The surface this nanobody covers on gamma-aminobutyric acid receptor-associated protein-like 2 takes in one face of a helix and the strands and loops beside it, mixing aliphatic and aromatic side chains with charged ones.

Target sequence: MKWMFKEDHSLEHRCVESAKIRAKYPDRVPVIVEKVSGSQIVDIDKRKYLVPSDITVAQFMWIIRKRIQLPSEKAIFLFVDKTVPQSSLTMGQLYEKEKDEDGFLYVAYSGENTFGF

Starting nanobody sequence: QVQLVESGGGLVQAGDSLRVSCAGSGFTSSIKLVGWFRQAPGKEREFVASIVPDILENYADSVRGRFTISRDNAESMMYLQMNSLKPEDTAVYYCAATTEFSKYFRDPGVYDYWGQGTQVTVSS

The predicted pose of the binder on its target:
């Protein structure tokens, strides 16, 4: 997947920024959220988030639904490295497991379930 | 222990703007949700706005487009900017917070910490 955050910011800048965030906000993790290219779901208006380490993936998904004003009957799916993360993990656990080399956790969202493709 | 103190209330004219503030002290880094509620005399406490810091703002329909909730990330301050004030906005405004996330952010019962309130009076 092509990440606009990576296109807009050099690796060096992303590393410096994530390190600053981690040092200043030890109870939060830096997360990038972008729509999967070609998905029909509405675009999100903000990419970079400071997310509390101890909220769950399920809770974070609910927050993203609210931010994009997704109707309750519409599906949303979150992906990290093309895989659906376990909804019971905390965002801190997911971050440590799946963070990018630049120190950000990259989360894609889609209105389509791409399991089993 | 989280303590919340509101300030910035006062008497203003209809159409004016006013900014109320909520100062938090104690262990504020664990706060997941901050809300503003208001209570007019003889009425129940009603939801005004909430914020999941850095992530999500929510508003009651009666204030959407006129009020803005925000946070000073450098300090434990939350703000409610109130524009185009109307006499029906007259109330005591309360700041509330909780360390546990809840999707029921409109329900006063999910908030563990409350300030004492600041009076906002809008005259016609």
């Amino acid at each position: 997947m092509k990440w606009m955050f990576k296109e807009d910011h050099s690796l060096e800048h992303r590393c410096v920024e994530s390190a600053k965030i981690r040092a200043k906000y030890p109870d939060r993790v830096p997360v990038i959220v972008e729509k999967v290219s070609g998905s029909q779901i509405v675009d999100i208006d903000k990419r970079k988030y400071l997310v509390p380490s101890d909220i769950t993936v399920a809770q974070f998904m609910w927050i993203i639904r609210k931010r994009i004003q997704l109707p309750s009957e519409k599906a949303i799916f979150l992906f990290v490295d093309k895989t659906v993360p376990q909804s019971s993990l905390t965002m801190g656990q997911l971050y440590e497991k799946e963070k990018d080399e630049d120190g950000f956790l990259y989360v894609a969202y889609s209105g389509e379930n791409t399991f089993g493709f | 222990q989280v303590q919340l103190v509101e300030s910035g209330g006062g008497l203003v004219q209809a159409g004016d703007s006013l900014r109320v503030s909520c100062a938090g002290s104690g262990f504020t880094s664990s706060i997941k949700l901050v809300g503003w509620f208001r209570q007019a005399p003889g009425k129940e406490r009603e939801f005004v706005a909430s914020i999941v810091p850095d992530i999500l703002e929510n508003y009651a329909d009666s204030v959407r487009g006129r009020f803005t909730i925000s946070r000073d990330n450098a300090e434990s301050m939350m703000y409610l900017q109130m524009n185009s004030l109307k006499p029906e906005d007259t109330a005591v405004y309360y700041c509330a917070a909780t360390t546990e996330f809840s999707k029921y952010f409109r329900d006063p019962g999910v908030y563990d910490y409350w300030g004492q309130g600041t009076q906002v009076t809008v005259s016609s």

All structures and outcomes here were computed rather than measured, and real binding may differ. Residues are numbered sequentially along each chain, not by an antibody scheme. Each mutant was compared with the working design, the best nanobody up to that point.

For the D54G/F105Y mutant, predicted affinity fell sharply. The binder's Asp54, in CDR2, had made a salt bridge with target Lys46 and a hydrogen bond to the Leu50 backbone, while CDR3 Phe105 lay against target Trp62 and Lys66. The mutant could not be placed reliably. Losing the aspartate's bonds may have mattered, but neither substitution was isolated.

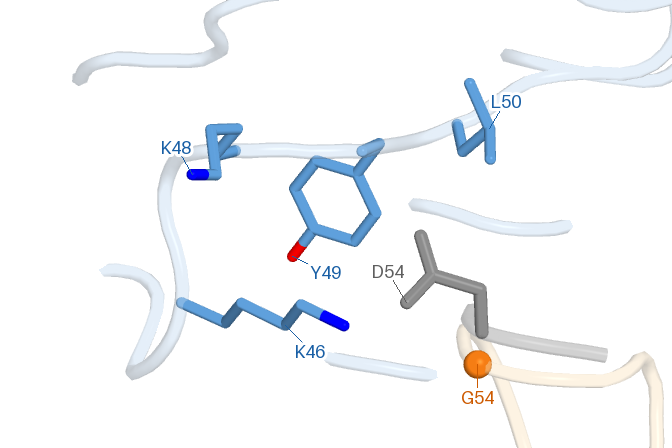
D54G near target Lys46 and Leu50, with the old side chain gray, the new residue orange and the target blue. Dashes in these pictures mark polar contacts in a single prediction; the text counts only contacts that most of the models share.

The L56K/F105N mutant showed greatly reduced predicted binding. CDR2 Leu56 had rested on target Ile63, Lys66 and Arg67, and Phe105 on the same helix. No clear binding mode emerged, perhaps because both hydrophobic groups were lost and a positive charge arrived beside two basic residues.

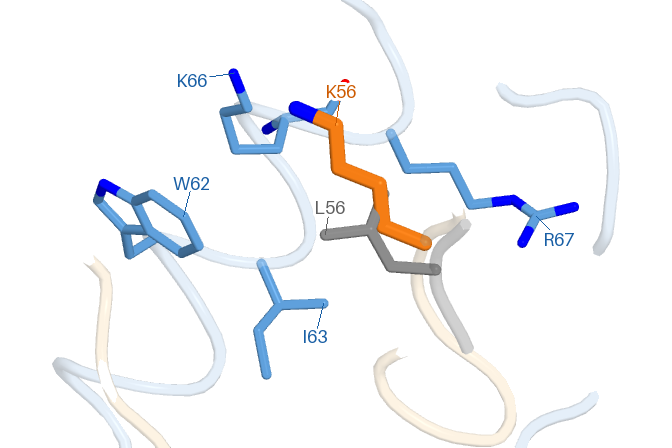
L56K, overlaid on the earlier pose, near target Ile63, Lys66 and Arg67.

V52T appeared to compromise modelled binding severely. Val52 in CDR2 had only grazed target Ile63, yet exchanging one methyl for a hydroxyl left the docking uncertain. So slight a contact does not readily explain the loss.

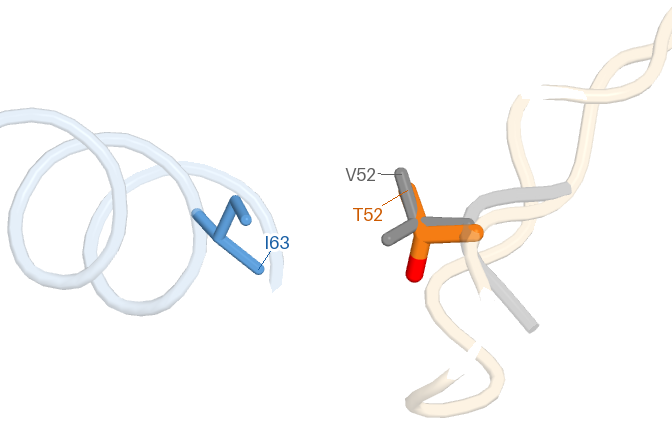
V52T, overlaid on the earlier pose, beside target Ile63.

With S29N and K32H, the nanobody was predicted to bind worse. In CDR1, Ser29 had hydrogen-bonded to target Asp27, and Lys32 had lain across target Pro52 and Ile55 while pairing with target Asp54. The mutant had no dependable pose, but a shorter, mostly neutral histidine would probably give up that salt bridge.

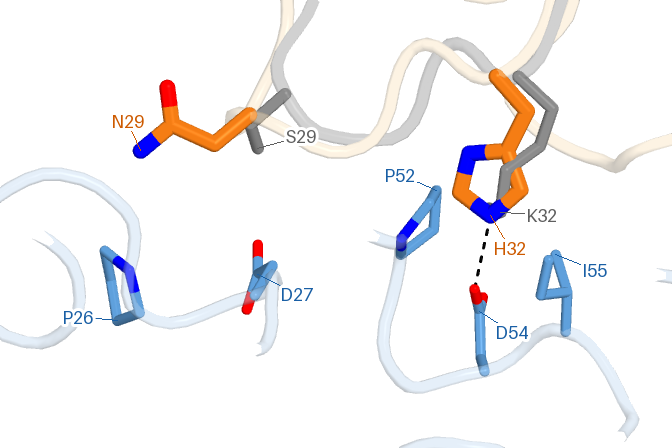
K32H and S29N with target Asp27, Pro52, Asp54 and Ile55.

Computed binding after D54N, L56V and N58D was much reduced. These CDR2 substitutions removed the charge paired with target Lys46, shortened the leucine on the helix, and put an acid where Asn58 had brushed target Lys66. Without a trustworthy complex, their effects could not be separated.

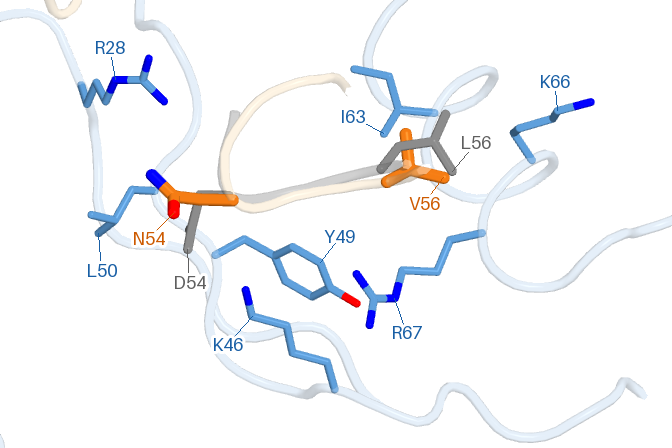
L56V and D54N with target Lys46, Leu50, Ile63, Lys66 and Arg67.

For L56V alone, predicted affinity also fell steeply, and the pose was again unresolved. Valine is hydrophobic but shorter and branched nearer the backbone, so leucine's fit against target Ile63, Lys66 and Arg67 seemed to depend on reach and shape.

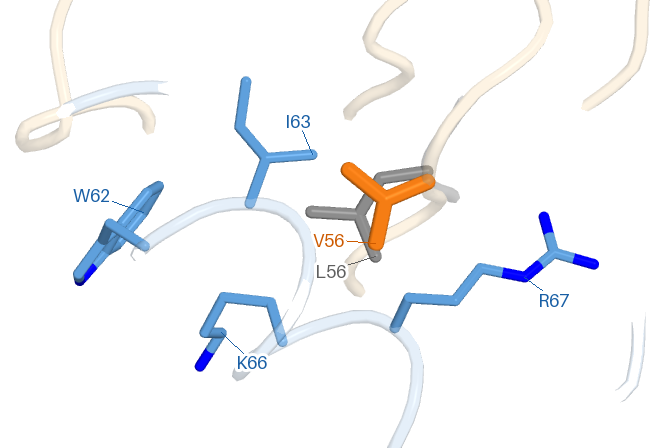
L56V beside target Trp62, Ile63, Lys66 and Arg67.

The P53Q/L56W/K103V mutant showed far weaker modelled binding. CDR2 Pro53 had skimmed target Arg28 and Leu50, and CDR3 Lys103 had leaned on target Trp62. Tryptophan may have been too bulky for the leucine's place, though there was no secure pose to check.

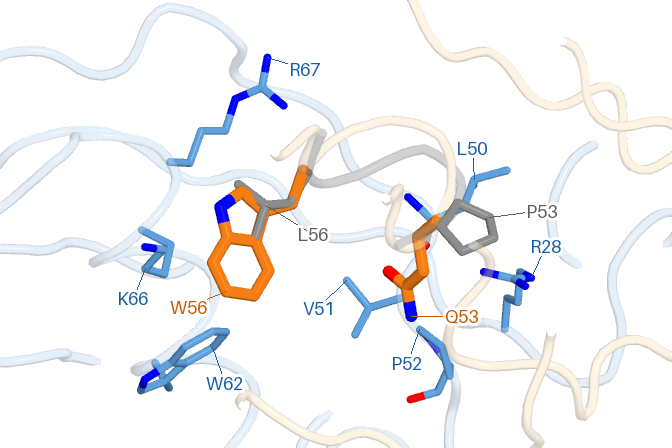
L56W and P53Q, overlaid on the earlier pose, near target Arg28, Leu50, Lys66 and Arg67.

I55L with F105P appeared to impair predicted binding. The binder's Ile55, in CDR2, had nestled among target Tyr49, Val51 and Ile63, with a backbone hydrogen bond to Arg67. The new contacts were uncertain. Leucine may have fitted less well, or proline may have hurt by removing a ring from target Trp62 and constraining CDR3.

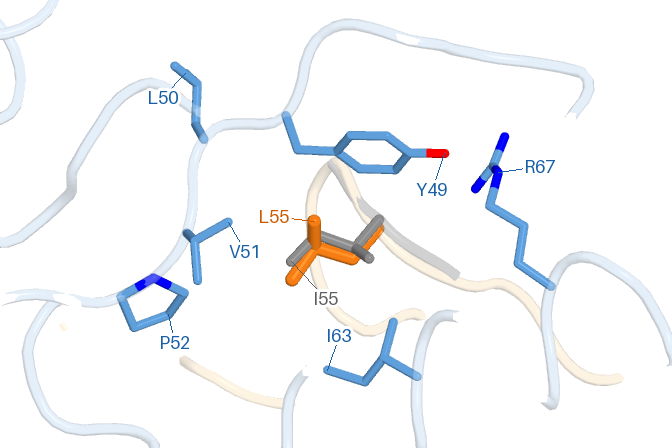
I55L among target Tyr49, Val51, Ile63 and Arg67.

As for I55E with L56M, the nanobody was expected to bind far worse, and it found no convincing position. Glutamate would bring a charge into the hydrophobic patch that isoleucine had occupied, a likely penalty, although replacing the neighbouring leucine could also have contributed.

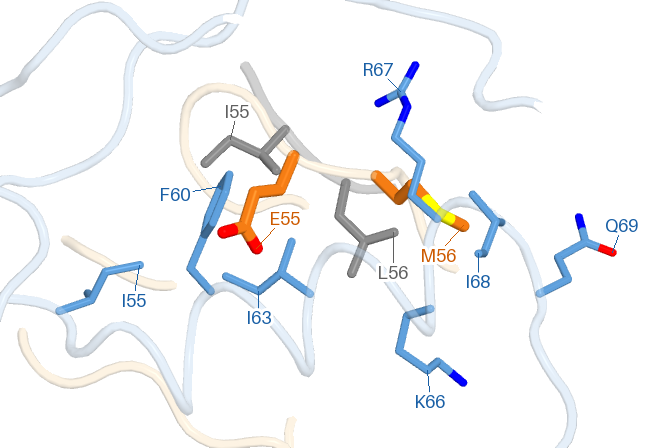
I55E and L56M, overlaid on the earlier pose, near target Phe60, Ile63, Lys66 and Arg67.

Predicted binding after I31K, D54Y and L56V was heavily reduced, with no settled pose. CDR1 Ile31 had lightly touched target Arg28, an unpromising neighbour for lysine, and tyrosine could not keep the salt bridge to target Lys46. L56V had already produced a large loss by itself.

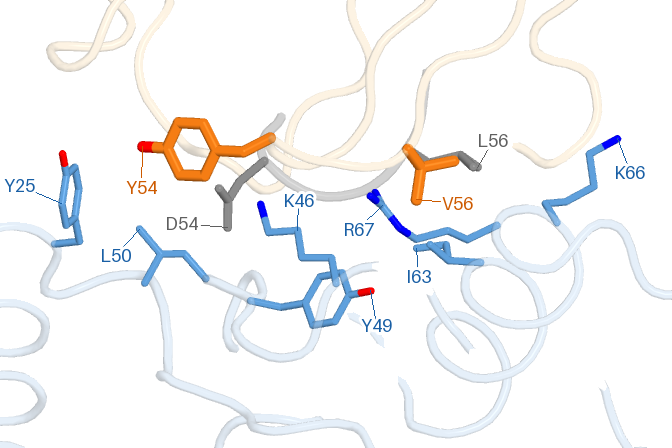
L56V and D54Y, overlaid on the earlier pose, near target Lys46, Leu50, Ile63 and Lys66.

For the P53A/K103Y/F105Y mutant, predicted affinity rose, and it became the working design. Ala53 sat against target Pro52, and both tyrosines lay on target Trp62, though position 105 left Lys66. The binder's Val52 now pressed on target Ile63 and its Ile55 reached Phe60, while its Asp54 traded bonds to target Lys46 and Leu50 for a salt bridge with Arg28. Removing the proline may have let CDR2 settle differently, but the gain belongs to the three substitutions together.

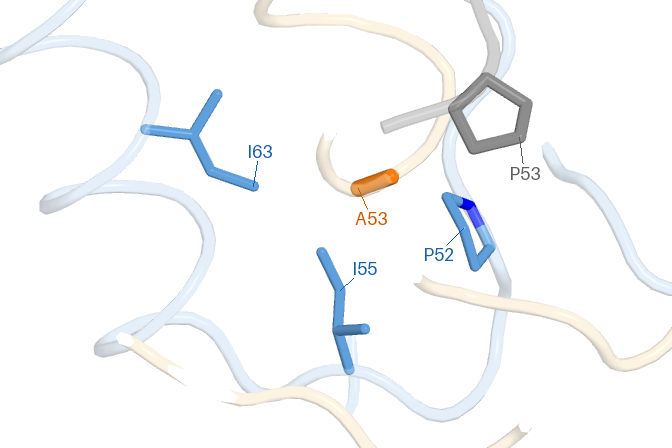
P53A near target Pro52, Ile55 and Ile63, with the old binder overlaid on the new pose.

The K32R/Y103K/Y105F mutant showed essentially unchanged predicted binding and was not kept. Arg32 preserved the salt bridge to target Asp54 but lost contact with target Ile55. Lys103 still rested on target Trp62, Phe105 hardly reached it, and Val52 slipped from target Ile63. Since both tyrosines had been reverted, Ala53 may have supplied much of the earlier gain, although K32R clouds the comparison.

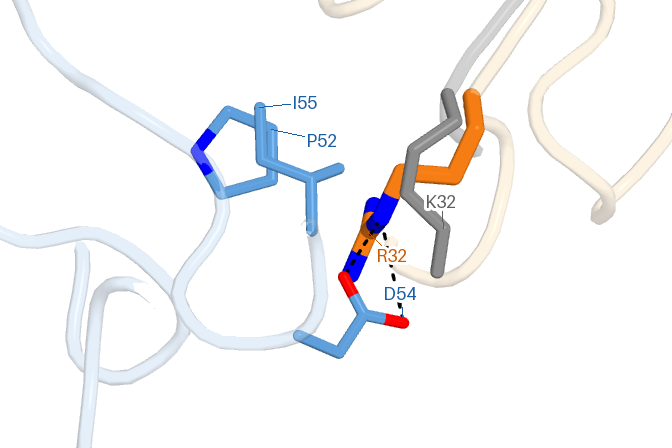
K32R with target Pro52, Asp54 and Ile55.

V52S with A53V appeared to damage modelled binding badly. The original pair had rested on target Ile63 and Pro52, respectively, and the mutant could not be docked with confidence. Like threonine before it, serine made position 52 more polar, while valine may have crowded position 53.

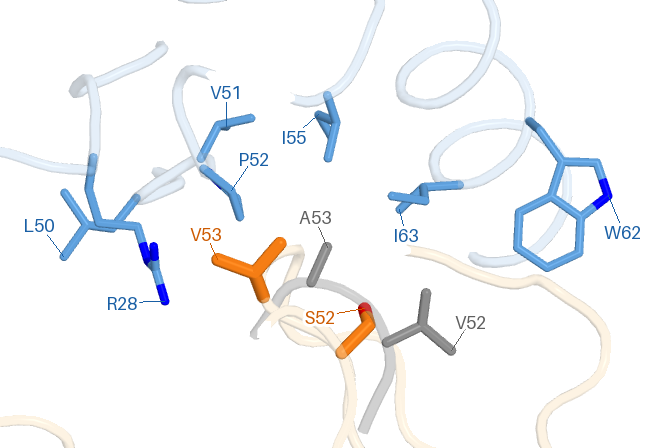
A53V and V52S, overlaid on the earlier pose, near target Pro52, Ile55 and Ile63.

With S29Y, the nanobody was predicted to bind better, and the substitution was carried forward. Ser29 had hydrogen-bonded to target Asp27 and made a backbone hydrogen bond with Arg28, whereas Tyr29 held no persistent contact. The contacts do not explain this improvement.

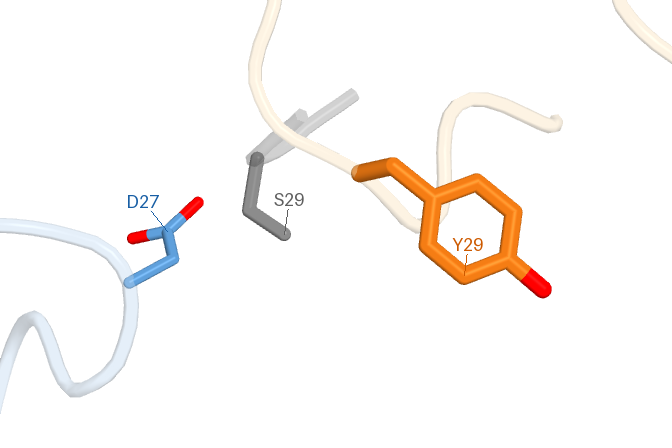
S29Y near target Asp27.

Computed binding after A53F and Y103I was greatly reduced. Ile103 stayed on target Trp62, and Phe53 added target Ile55 and Ile63 to alanine's contact with Pro52. The ring may have intruded on surface used by neighbouring binder residues, though the CDR3 substitution could share responsibility.

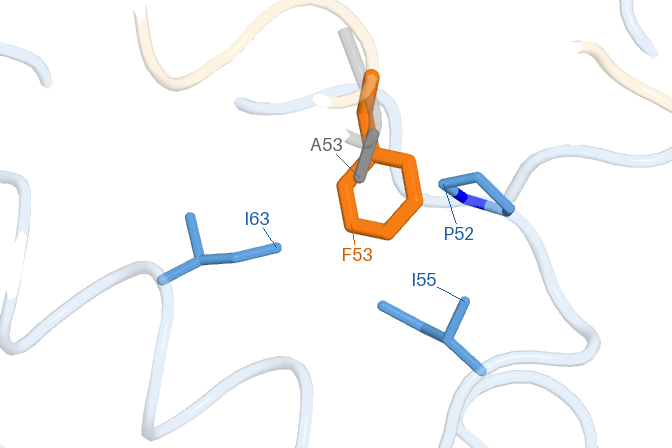
A53F against target Pro52, Ile55 and Ile63.

For the I31L/D54G mutant, predicted affinity rose, and both substitutions entered the working design. Ile31 had grazed target Arg28 and the binder's Asp54 had formed a salt bridge with it, but neither replacement made lasting contact. Glycine may have eased the CDR2 backbone, though it was not tested alone. D54G had fared poorly earlier with a different partner, when Pro53 was present and the aspartate still engaged target Lys46, so its effect probably depended on context.

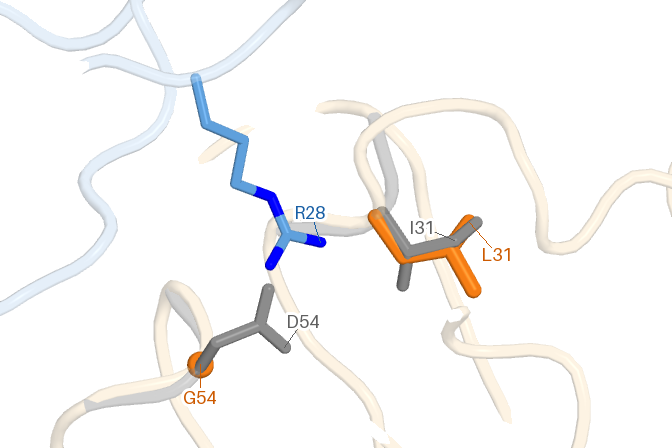
D54G and I31L near target Arg28.

The A53L mutant showed much weaker predicted binding. Leu53 left target Pro52 for target Ile55, Gln59 and Ile63. The binder's Val52 shifted from target Ile63 to Trp62, and its Ser30 and Lys32 lost their packing against target Asp27 and Pro52. New hydrogen bonds from the binder's Ser30 and Gly54 evidently did not compensate. This single substitution suggests that bulk at position 53 displaces the surrounding interface.

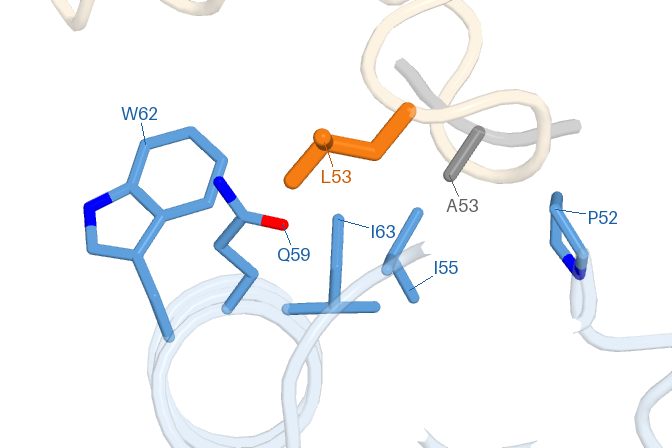
A53L among target Pro52, Ile55, Gln59, Trp62 and Ile63.

The best design therefore carried S29Y, I31L, P53A, D54G, K103Y and F105Y. It had a confidently modelled interface and was predicted to bind far better than the starting nanobody.

Final sequence: QVQLVESGGGLVQAGDSLRVSCAGSGFTYSLKLVGWFRQAPGKEREFVASIVAGILENYADSVRGRFTISRDNAESMMYLQMNSLKPEDTAVYYCAATTEFSYYYRDPGVYDYWGQGTQVTVSS

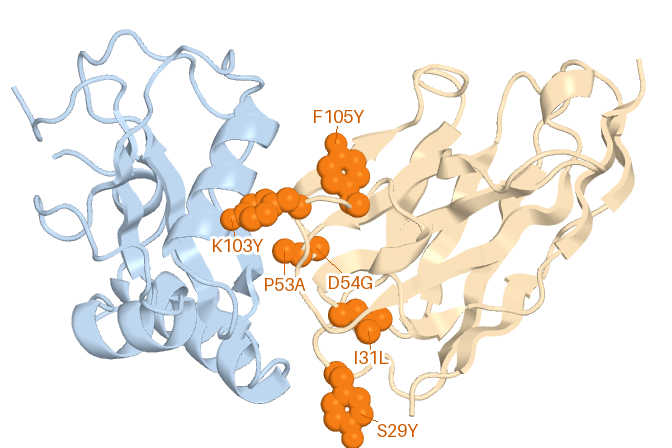
The final complex, with the target pale blue, the binder pale orange and the side chains that differ from the start as orange spheres.

Overall, the predictions favored a closely fitted, hydrophobic CDR2. The binder's Val52 sat on target Ile63, its Ile55 among Tyr49, Val51, Phe60 and Ile63, and its Leu56 along Trp62, Lys66 and Arg67, with a small alanine at position 53 against target Pro52. In CDR3, Phe101 covered target Ile55, Gln59, Trp62 and Ile63, although it was never varied. Tyrosines at positions 103 and 105 suited target Trp62 but seemed less critical. Among the polar contacts, a long basic side chain at position 32 paired with target Asp54, while the binder's Ser30 and framework Asn73 and Glu75 met target Asp27, Tyr25 and Arg28, respectively. The polar bonds from binder positions 29 and 54 were dispensable in the later designs.

The clearest things to avoid, according to the predictions, were a hydroxyl at binder position 52, a large side chain at 53 and a shortened one at 56. Other replacements for Leu56, and leucine or glutamate at binder position 55, also looked unfavorable, though they were seen only alongside other substitutions.